# A nanobody against a helix-turn-helix regulator

The starting nanobody covered a short, leucine-rich loop between two helices of its target, a helix-turn-helix transcriptional regulator from Ktedonobacterales, along with part of the N-terminal tail. All structures and effects on binding were computational predictions, not measurements.

Target: MIVTKSQLKAHEGGGPVTLRQLRESRLLSQNDLAVAVGVLQTTVSNWERGEQRPQFAQLRKLAEFFKLNPQELQQVIEETMAKKS

Starting binder: QVQLQESGGGLVQAGGSLRLSCAASGRTISNARVGWFRKAPGKEREFVAAINGSDSSAYYADSVKGRFAFSRDNAKNTVYLQMNSLKPEDTAVYYCVADLARPGGYGGGDHEFYWGQGTQVTVSS

Here is the predicted structure of the unmutated complex.
């Protein structure tokens, strides 16, 4: 399942979105997201670069925070890992 | 009704500076998260900068860090993006966006993003 354009009002693109794009679409800093999920900012940075996958508990907090179902969040994570820098 | 009006764009030579303004009317943007995005021809719209509502701290895309400064003037219900050391790659339409609670809607008081109409910035070499 692909996160749609209507769920990302601050971002406008034709393809699947990455975690960075999702965060930026909500006008959040990496630190804002880190606080919300209970991790270090460097952990968010590692997730966004595709260097580390969030663990199960962290995925649950991300889904709750972004109000995504598990399939929508999984797509965001897979897109992030596919575009790792 | 809320409206965001960007201004301050124009034509500038590389290395020059511009200050963009985003003035809000109809509702306050004090303590709102506000951001700037830009759209260049042939490219996806990209994030530029955002300013937090609570403490007005700002963060930036890597491509503009150290060159752009985002600030807020609540008395004028306006935010500013100071753009220095401009490069041809900064050429785009710049859009202001604010994250505000949806007024008076049926079924909830969710937040919504409100967009301005954009201001053109053109940086010549």
């Amino acid at each position: 399942m692909i996160v749609t354009k209507s769920q990302l009002k601050a971002h406008e693109g034709g393809g699947p979105v990455t975690l960075r794009q999702l965060r930026e679409s909500r006008l959040l800093s990496q630190n804002d997201l880190a606080v919300a999920v209970g991790v270090l900012q460097t952990t968010v940075s590692n997730w966004e670069r595709g260097e580390q996958r969030p663990q199960f508990a962290q995925l649950r907090k991300l889904a709750e925070f972004f109000k995504l179902n598990p399939q929508e969040l999984q797509q965001v994570i897979e897109e992030t890992m596919a575009k790792k820098s | 009704q809320v409206q965001l009006q960007e201004s301050g764009g124009g034509l500038v030579q590389a290395g020059g500076s511009l200050r963009l303004s985003c003035a809000a009317s109809g509702r306050t943007i004090s303590n709102a998260r506000v951001g700037w995005f830009r759209k260049a021809p042939g490219k996806e719209r990209e994030f530029v900068a955002a300013i937090n509502g609570s403490d007005s701290s700002a963060y930036y895309a890597d491509s503009v860090k150290g060159r752009f400064a985002f600030s807020r003037d609540n008395a004028k219900n306006t935010v500013y993006l100071q753009m220095n050391s401009l490069k041809p790659e900064d050429t785009a339409v710049y859009y202001c966006v604010a994250d505000l609670a949806r007024p008076g809607g049926y079924g909830g008081g969710d937040h919504e993003f409100y967009w301005g109409q954009g201001t053109q910035v053109t940086v010549s070499s």

Numbering ran sequentially along each chain, not by an antibody scheme. Target L27 lay at the center, against binder R33, F37, Y59, V97 and F113. Around it, binder R33 and R45 formed salt bridges with target D32 and E12, respectively.

## The residues around target L27

The first candidate combined V to I at position 34 and G to R at position 35 in CDR1 with D to P at position 99 in CDR3. All three original residues grazed target L27. The predicted effect was strongly unfavorable. No reliable pose emerged, so crowding by arginine or backbone strain from proline could only be conjectured.

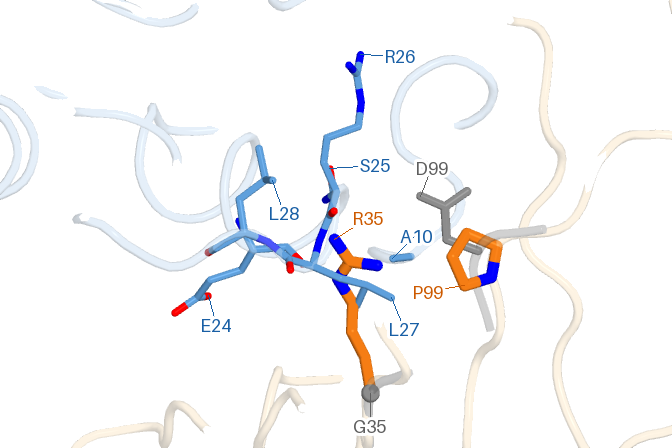
G to R at position 35 and D to P at position 99, overlaid on the earlier pose near target R26, L27 and L28, with old side chains gray, new ones orange and target residues blue. Only one of the repeated predictions is pictured each time, with dashes for its possible hydrogen bonds; the discussion ignores those that don't recur across predictions.

The next candidate carried A to L at position 50 in CDR2, with R to M at position 102 and F to W at position 113 in CDR3. A50 had brushed target L27, R102 had no stable partner, and F113 had rested on target R26 and L27. This binder was predicted to grip far more loosely than the running best, still the starting design. Its placement was uncertain; the larger side chains may have left too little room for L27.

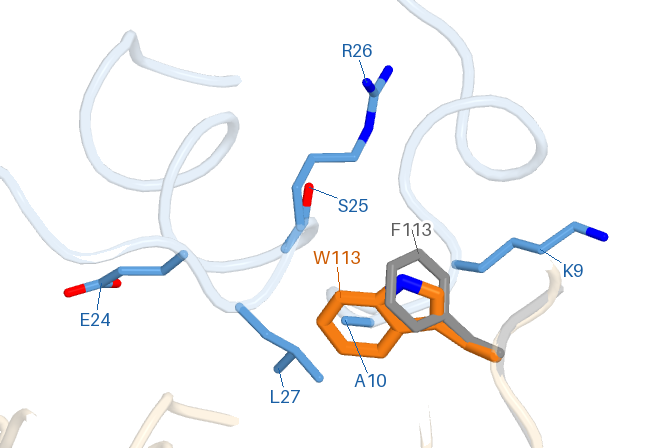
F to W at position 113, overlaid on the earlier pose near target R26 and L27.

G to P at position 35 and F to H at position 113 again altered two neighbors of target L27. Against the running best, they were predicted to make a much poorer binder. The pose was unresolved, though proline could have disturbed its strand and histidine offered less nonpolar surface.

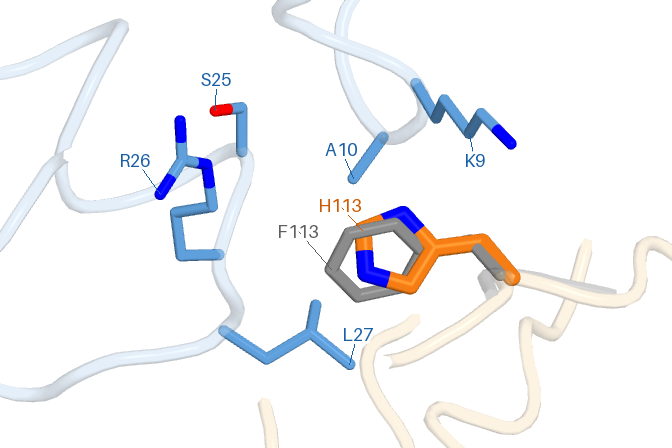
F to H at position 113, overlaid on the earlier pose near target S25, R26 and L27.

In CDR2, A to Y at position 50 accompanied Y to I at position 59. Y59 had lain along target L27, L28 and S29, hydrogen bonding to the backbone of both leucines. The modelled complex was far less stable and had no dependable geometry. An isoleucine side chain cannot make those hydrogen bonds, which may have contributed.

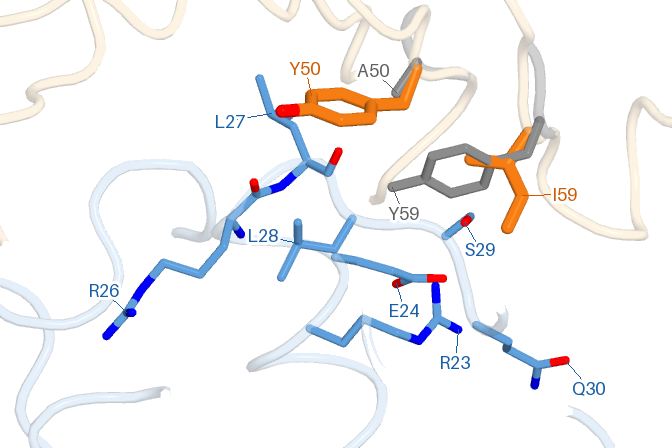
Y to I at position 59 and A to Y at position 50, overlaid on the earlier pose near target L27, L28 and S29.

G to N at position 35 and F to Y at position 113 placed polar groups at two positions bordering target L27. Predicted binding deteriorated sharply. No trustworthy pose was available, but the cost of burying polar atoms against a leucine was a possible cause.

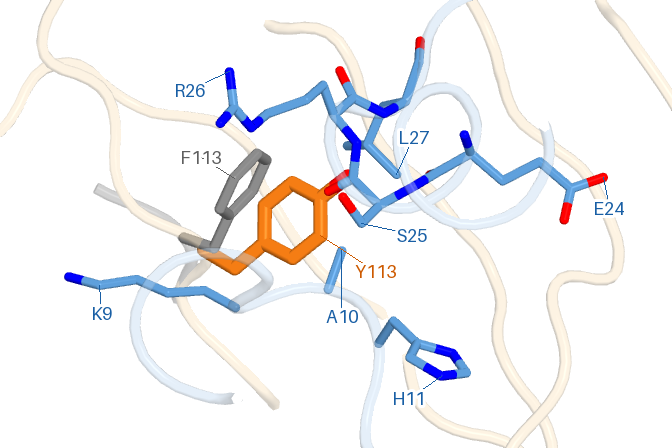
F to Y at position 113, overlaid on the earlier pose near target A10, R26 and L27.

Y to Q at position 59 and F to I at position 113 replaced two aromatic rings that touched target L27. The computed effect was unfavorable, and the starting design remained the running best. The binder could not be placed with confidence, leaving lost ring packing as only a guess.

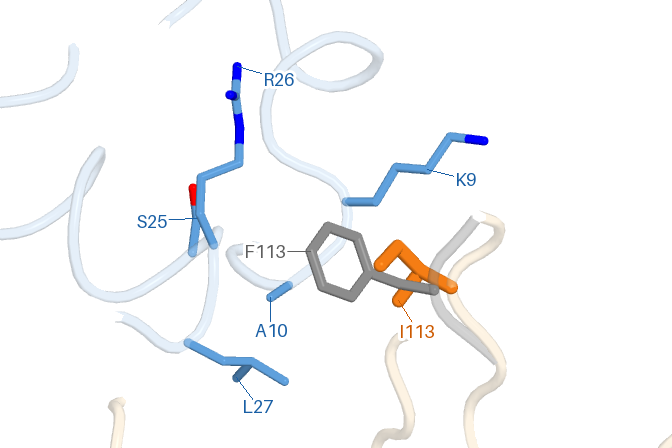
F to I at position 113, overlaid on the earlier pose near target R26 and L27.

## CDR3 and the target's tail

Within CDR3, H to F at position 111 was paired with F to L at position 113. H111 had made no lasting contact, while F113 had lain on target R26 and L27. The binder was expected to grip more tightly, and it became the running best. In a shifted pose, F111 met target V3, L8 and R26, L113 met target V3, and binder D110 formed a salt bridge with target K67. Covering the tail's nonpolar side chains probably helped, although neither substitution was tested alone.

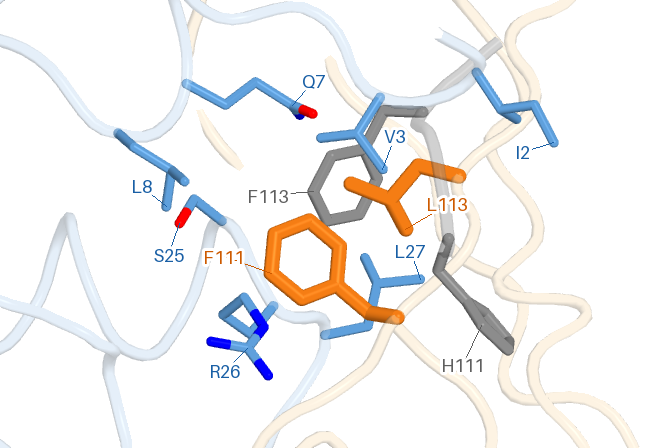
F to L at position 113 and H to F at position 111, with target V3, L8, R26 and L27.

On that background came D to L at position 110 and L to F at position 113, whose old residues had touched target K67 and V3, respectively. The prediction was a poorer binder. The pose moved, F113 returned to target R26 and L27, and binder Y59 stopped packing against L27. Leucine could not replace the salt bridge to K67, a plausible part of the cost.

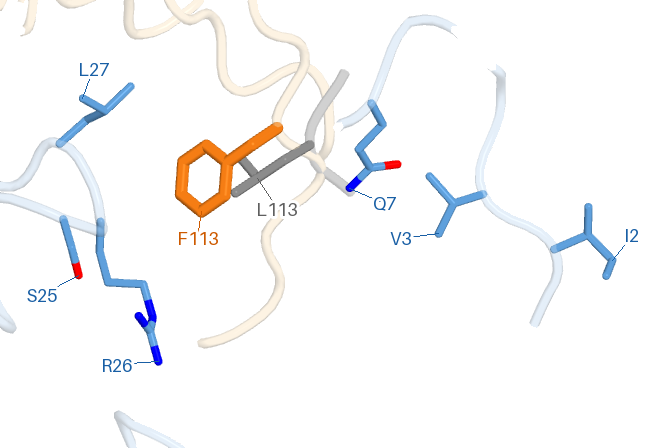
L to F at position 113, with target V3, R26 and L27.

Y to T at position 106 and G to R at position 108 changed the middle of CDR3. Y106 had no regular partner, and G108 had skimmed target R26 and F65. The complex was computed to be less stable. Neither new residue held the target, and in the altered pose binder F111 lost target R26 while L113 lost target V3. The loop may have needed glycine's small size to approach closely.

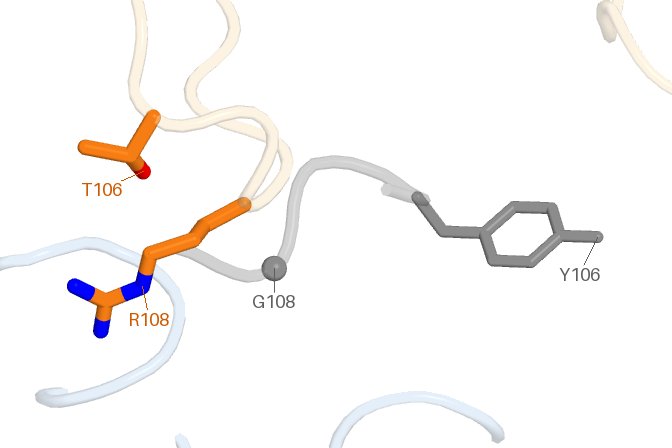
G to R at position 108 and Y to T at position 106, with the old binder overlaid on the new pose and no target residue near enough to draw.

G to E at position 108 and D to N at position 110 moved a negative charge from the partner of target K67 to the position beside target R26 and F65. Modelled binding deteriorated. Neither replacement found a steady partner, and the binder shifted, its framework meeting target A10, E12 and G13 as F111 left target R26 and L113 left target V3. The relocated charge apparently did not make up for the salt bridge.

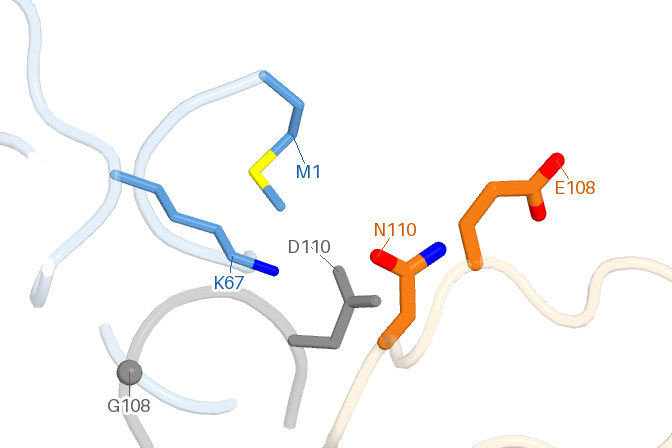
D to N at position 110 and G to E at position 108, with the old binder overlaid on the new pose near target M1 and K67.

## CDR1, CDR2 and the rim of the site

A to G at position 50 and D to G at position 55 removed two CDR2 side chains. A50 had by now been resting against target L27, whereas D55 had no persistent contact. The predicted effect was favorable, and both substitutions were carried forward. Neither glycine engaged the target. Binder L113 gained packing on L27, while Y59 lost its own, along with a hydrogen bond to the backbone of target S29. Extra room may have let L27 settle differently, but these mixed changes did not clearly explain the gain.

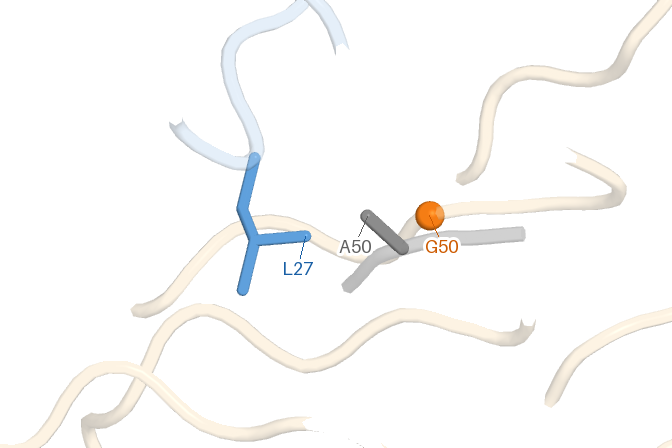
A to G at position 50, with target L27.

R to K at position 33 in CDR1 came with E to Y at position 112 in CDR3. R33 had lain across target L27 and L28 and paired with target D32; E112 had no steady contact. The expected grip was looser than that of the running best. K33 kept the salt bridge and L27 but lost L28, and Y112 reached target K5. Arginine's broad, flat end may have supplied packing that lysine could not.

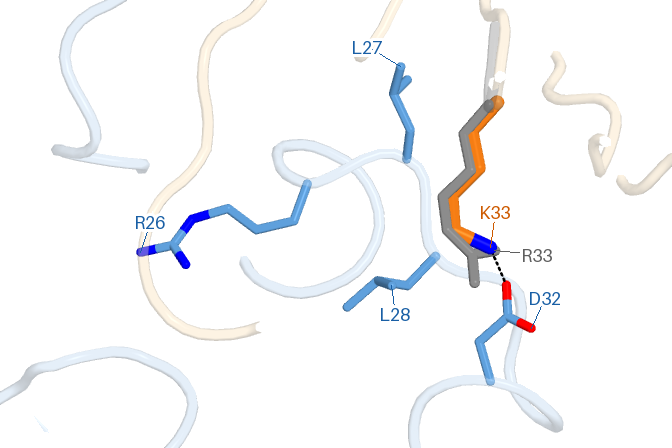
R to K at position 33, with target L27, L28 and D32.

Another candidate joined S to G at position 56 in CDR2 with G to A at position 104 and Y to S at position 106 in CDR3. Of the old residues, only Y106 had reached the target, lightly touching F65. It was predicted to be a better binder and became the running best. S106 settled against F65 and binder N52 gained a hydrogen bond to target D32, though binder D62 lost a salt bridge to target R20. A smaller residue at 106 perhaps let the loop sit closer, but the credit could not be divided.

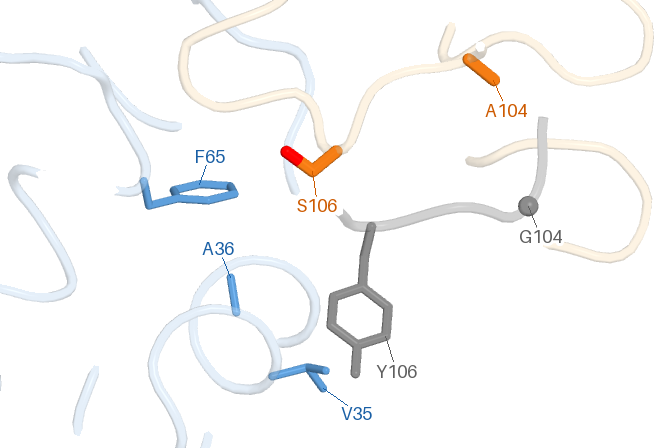
Y to S at position 106 and G to A at position 104, with target V35, A36 and F65.

## The surface spanning target L27, F65 and K67

G to D at position 109 was combined with L to I at position 113. G109 had shared a backbone-to-backbone hydrogen bond with target F65, and L113 had pressed on target L27. The modelled complex was much less stable. The pose shifted, D109 had no stable contact, I113 only grazed target S25, and binder G108 lost its backbone hydrogen bond to target R26. Aspartate may have disfavored a turn open to glycine, and isoleucine's branch near the backbone may have fitted less well.

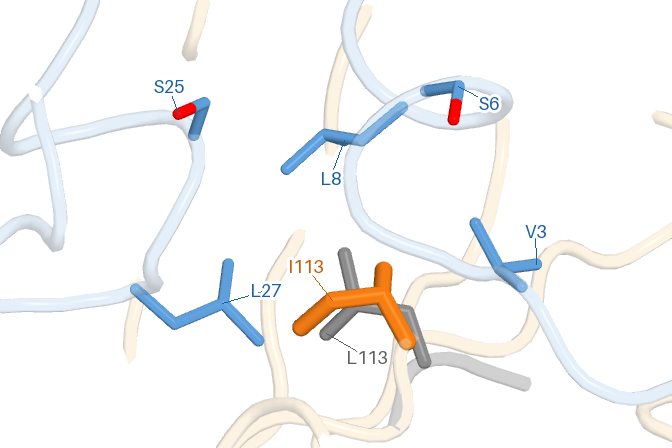
L to I at position 113, with target V3, S25 and L27.

V to R at position 34 and G to R at position 107 replaced light contacts, V34 with target L27 and G107 with target R26, L28 and F65. Predicted binding deteriorated greatly. The arginines merely brushed L27 and F65, while binder R33 lost target L28 and G108 lost its bond to target R26. Their bulk probably displaced useful neighbors.

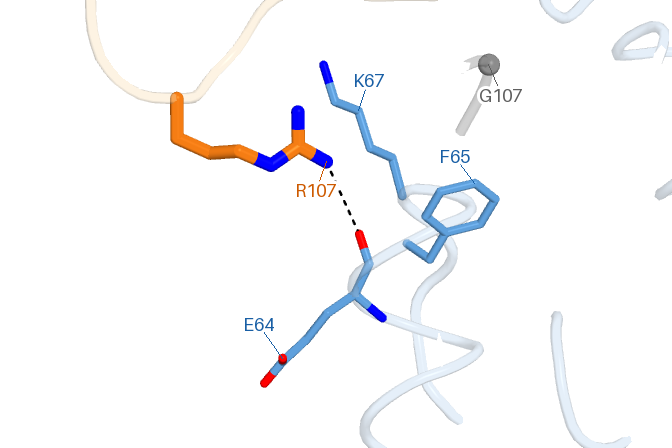
G to R at position 107, with the old binder overlaid on the new pose near target E64, F65 and K67.

G to R at position 35 was then tried with Y to N at position 59. G35 had bordered target L27, and Y59 had hydrogen bonded to the backbone of target L27 and L28. The computed effect was strongly unfavorable, with no credible pose. Arginine may have crowded L27, and asparagine was perhaps too short to reach that backbone.

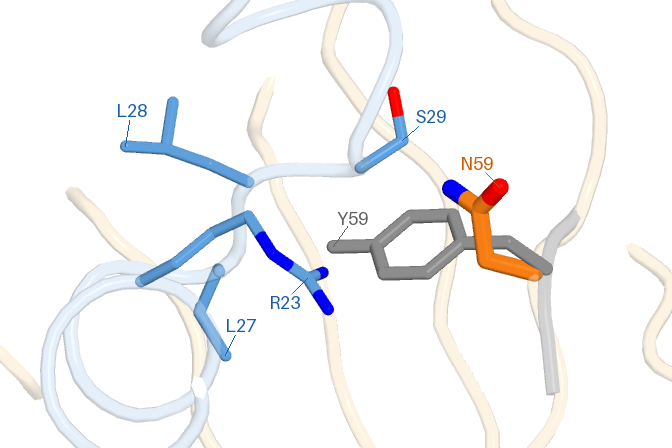
Y to N at position 59, overlaid on the earlier pose near target L27, L28 and S29.

In CDR3, V to M at position 97 accompanied G to D at position 107. V97 had sat against target L27, and G107 had skimmed target R26, L28 and F65. The binder was predicted to grip far more loosely than the running best. Yet M97 still touched L27, D107 formed a salt bridge with target K67, and new hydrogen bonds reached the target's backbone. Binder L113 did lose L27, possibly displaced by methionine, but the contacts did not explain so large a drop.

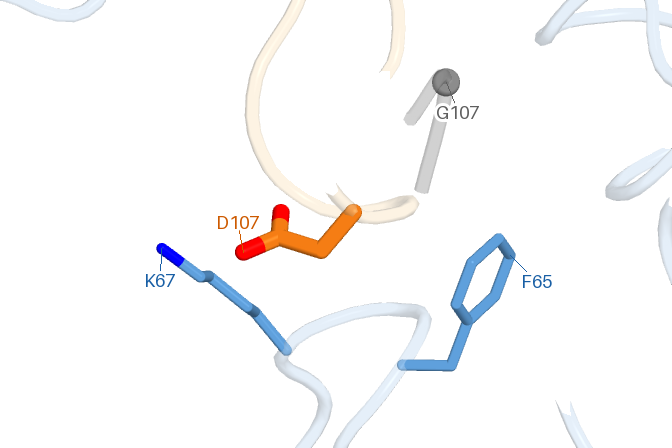
G to D at position 107, with the old binder overlaid on the new pose near target F65 and K67.

Y to H at position 59 and S to Y at position 106 changed the residues lying on target L28 and S29 and on target F65, respectively. The prediction was a much poorer binder. H59 kept that packing and the hydrogen bond to L28 but not the one to L27, and Y106 failed to hold F65. Binder N52 also lost target D32, and L113 lost target L27. A shorter reach at 59 and more bulk at 106 could both have mattered.

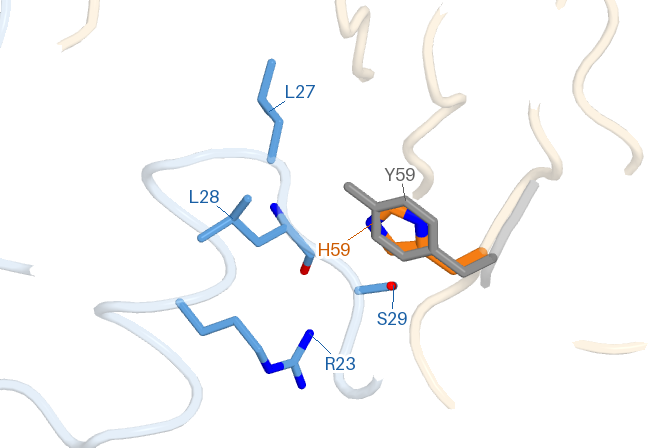
Y to H at position 59, with target L27, L28 and S29.

D to G at position 110 and L to F at position 113 replaced the partners of target K67 and L27. The complex was computed to be far less stable. F113 lay on target R26 and L27, but the pose moved, and the salt bridge disappeared along with the backbone hydrogen bonds of binder G108 and G109. The missing charge, the larger ring or both may have unseated CDR3.

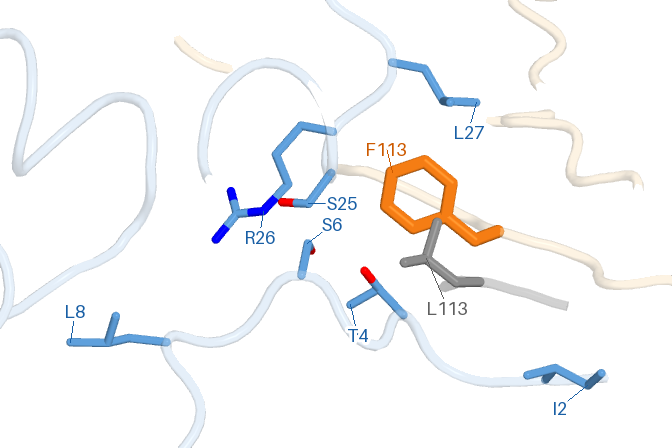
L to F at position 113, with target L8, R26 and L27.

## The whole interface

The best design overall was predicted to bind far better than the start. It carried A to G at position 50, D to G at position 55, S to G at position 56, G to A at position 104, Y to S at position 106, H to F at position 111 and F to L at position 113. Its interface was modelled with confidence.

Final binder: QVQLQESGGGLVQAGGSLRLSCAASGRTISNARVGWFRKAPGKEREFVAGINGSGGSAYYADSVKGRFAFSRDNAKNTVYLQMNSLKPEDTAVYYCVADLARPAGSGGGDFELYWGQGTQVTVSS

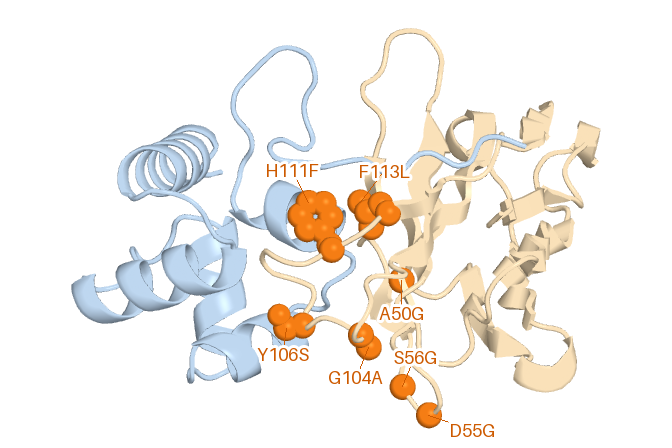
The final complex, with the target pale blue, the binder pale orange and side chains that differ from the start as orange spheres.

Because every candidate combined substitutions, preferences at single positions remained inferences. The predictions favored enclosing target L27 with nonpolar binder residues F37, V97 and L113, with glycine nearby at 35 and 50. They favored arginine at 33, which combined packing with a salt bridge to target D32, and tyrosine at 59, which reached the backbone of target L27 and L28.

In CDR3, they favored serine at 106 against target F65, glycines from 107 to 109 for close backbone contact with target R26 and F65, aspartate at 110 opposite target K67, and phenylalanine at 111 against target L8 and R26. They disfavored candidates that added bulk around target L27, put charged side chains in the glycine run, replaced binder Y59 or removed the negative charge at binder position 110.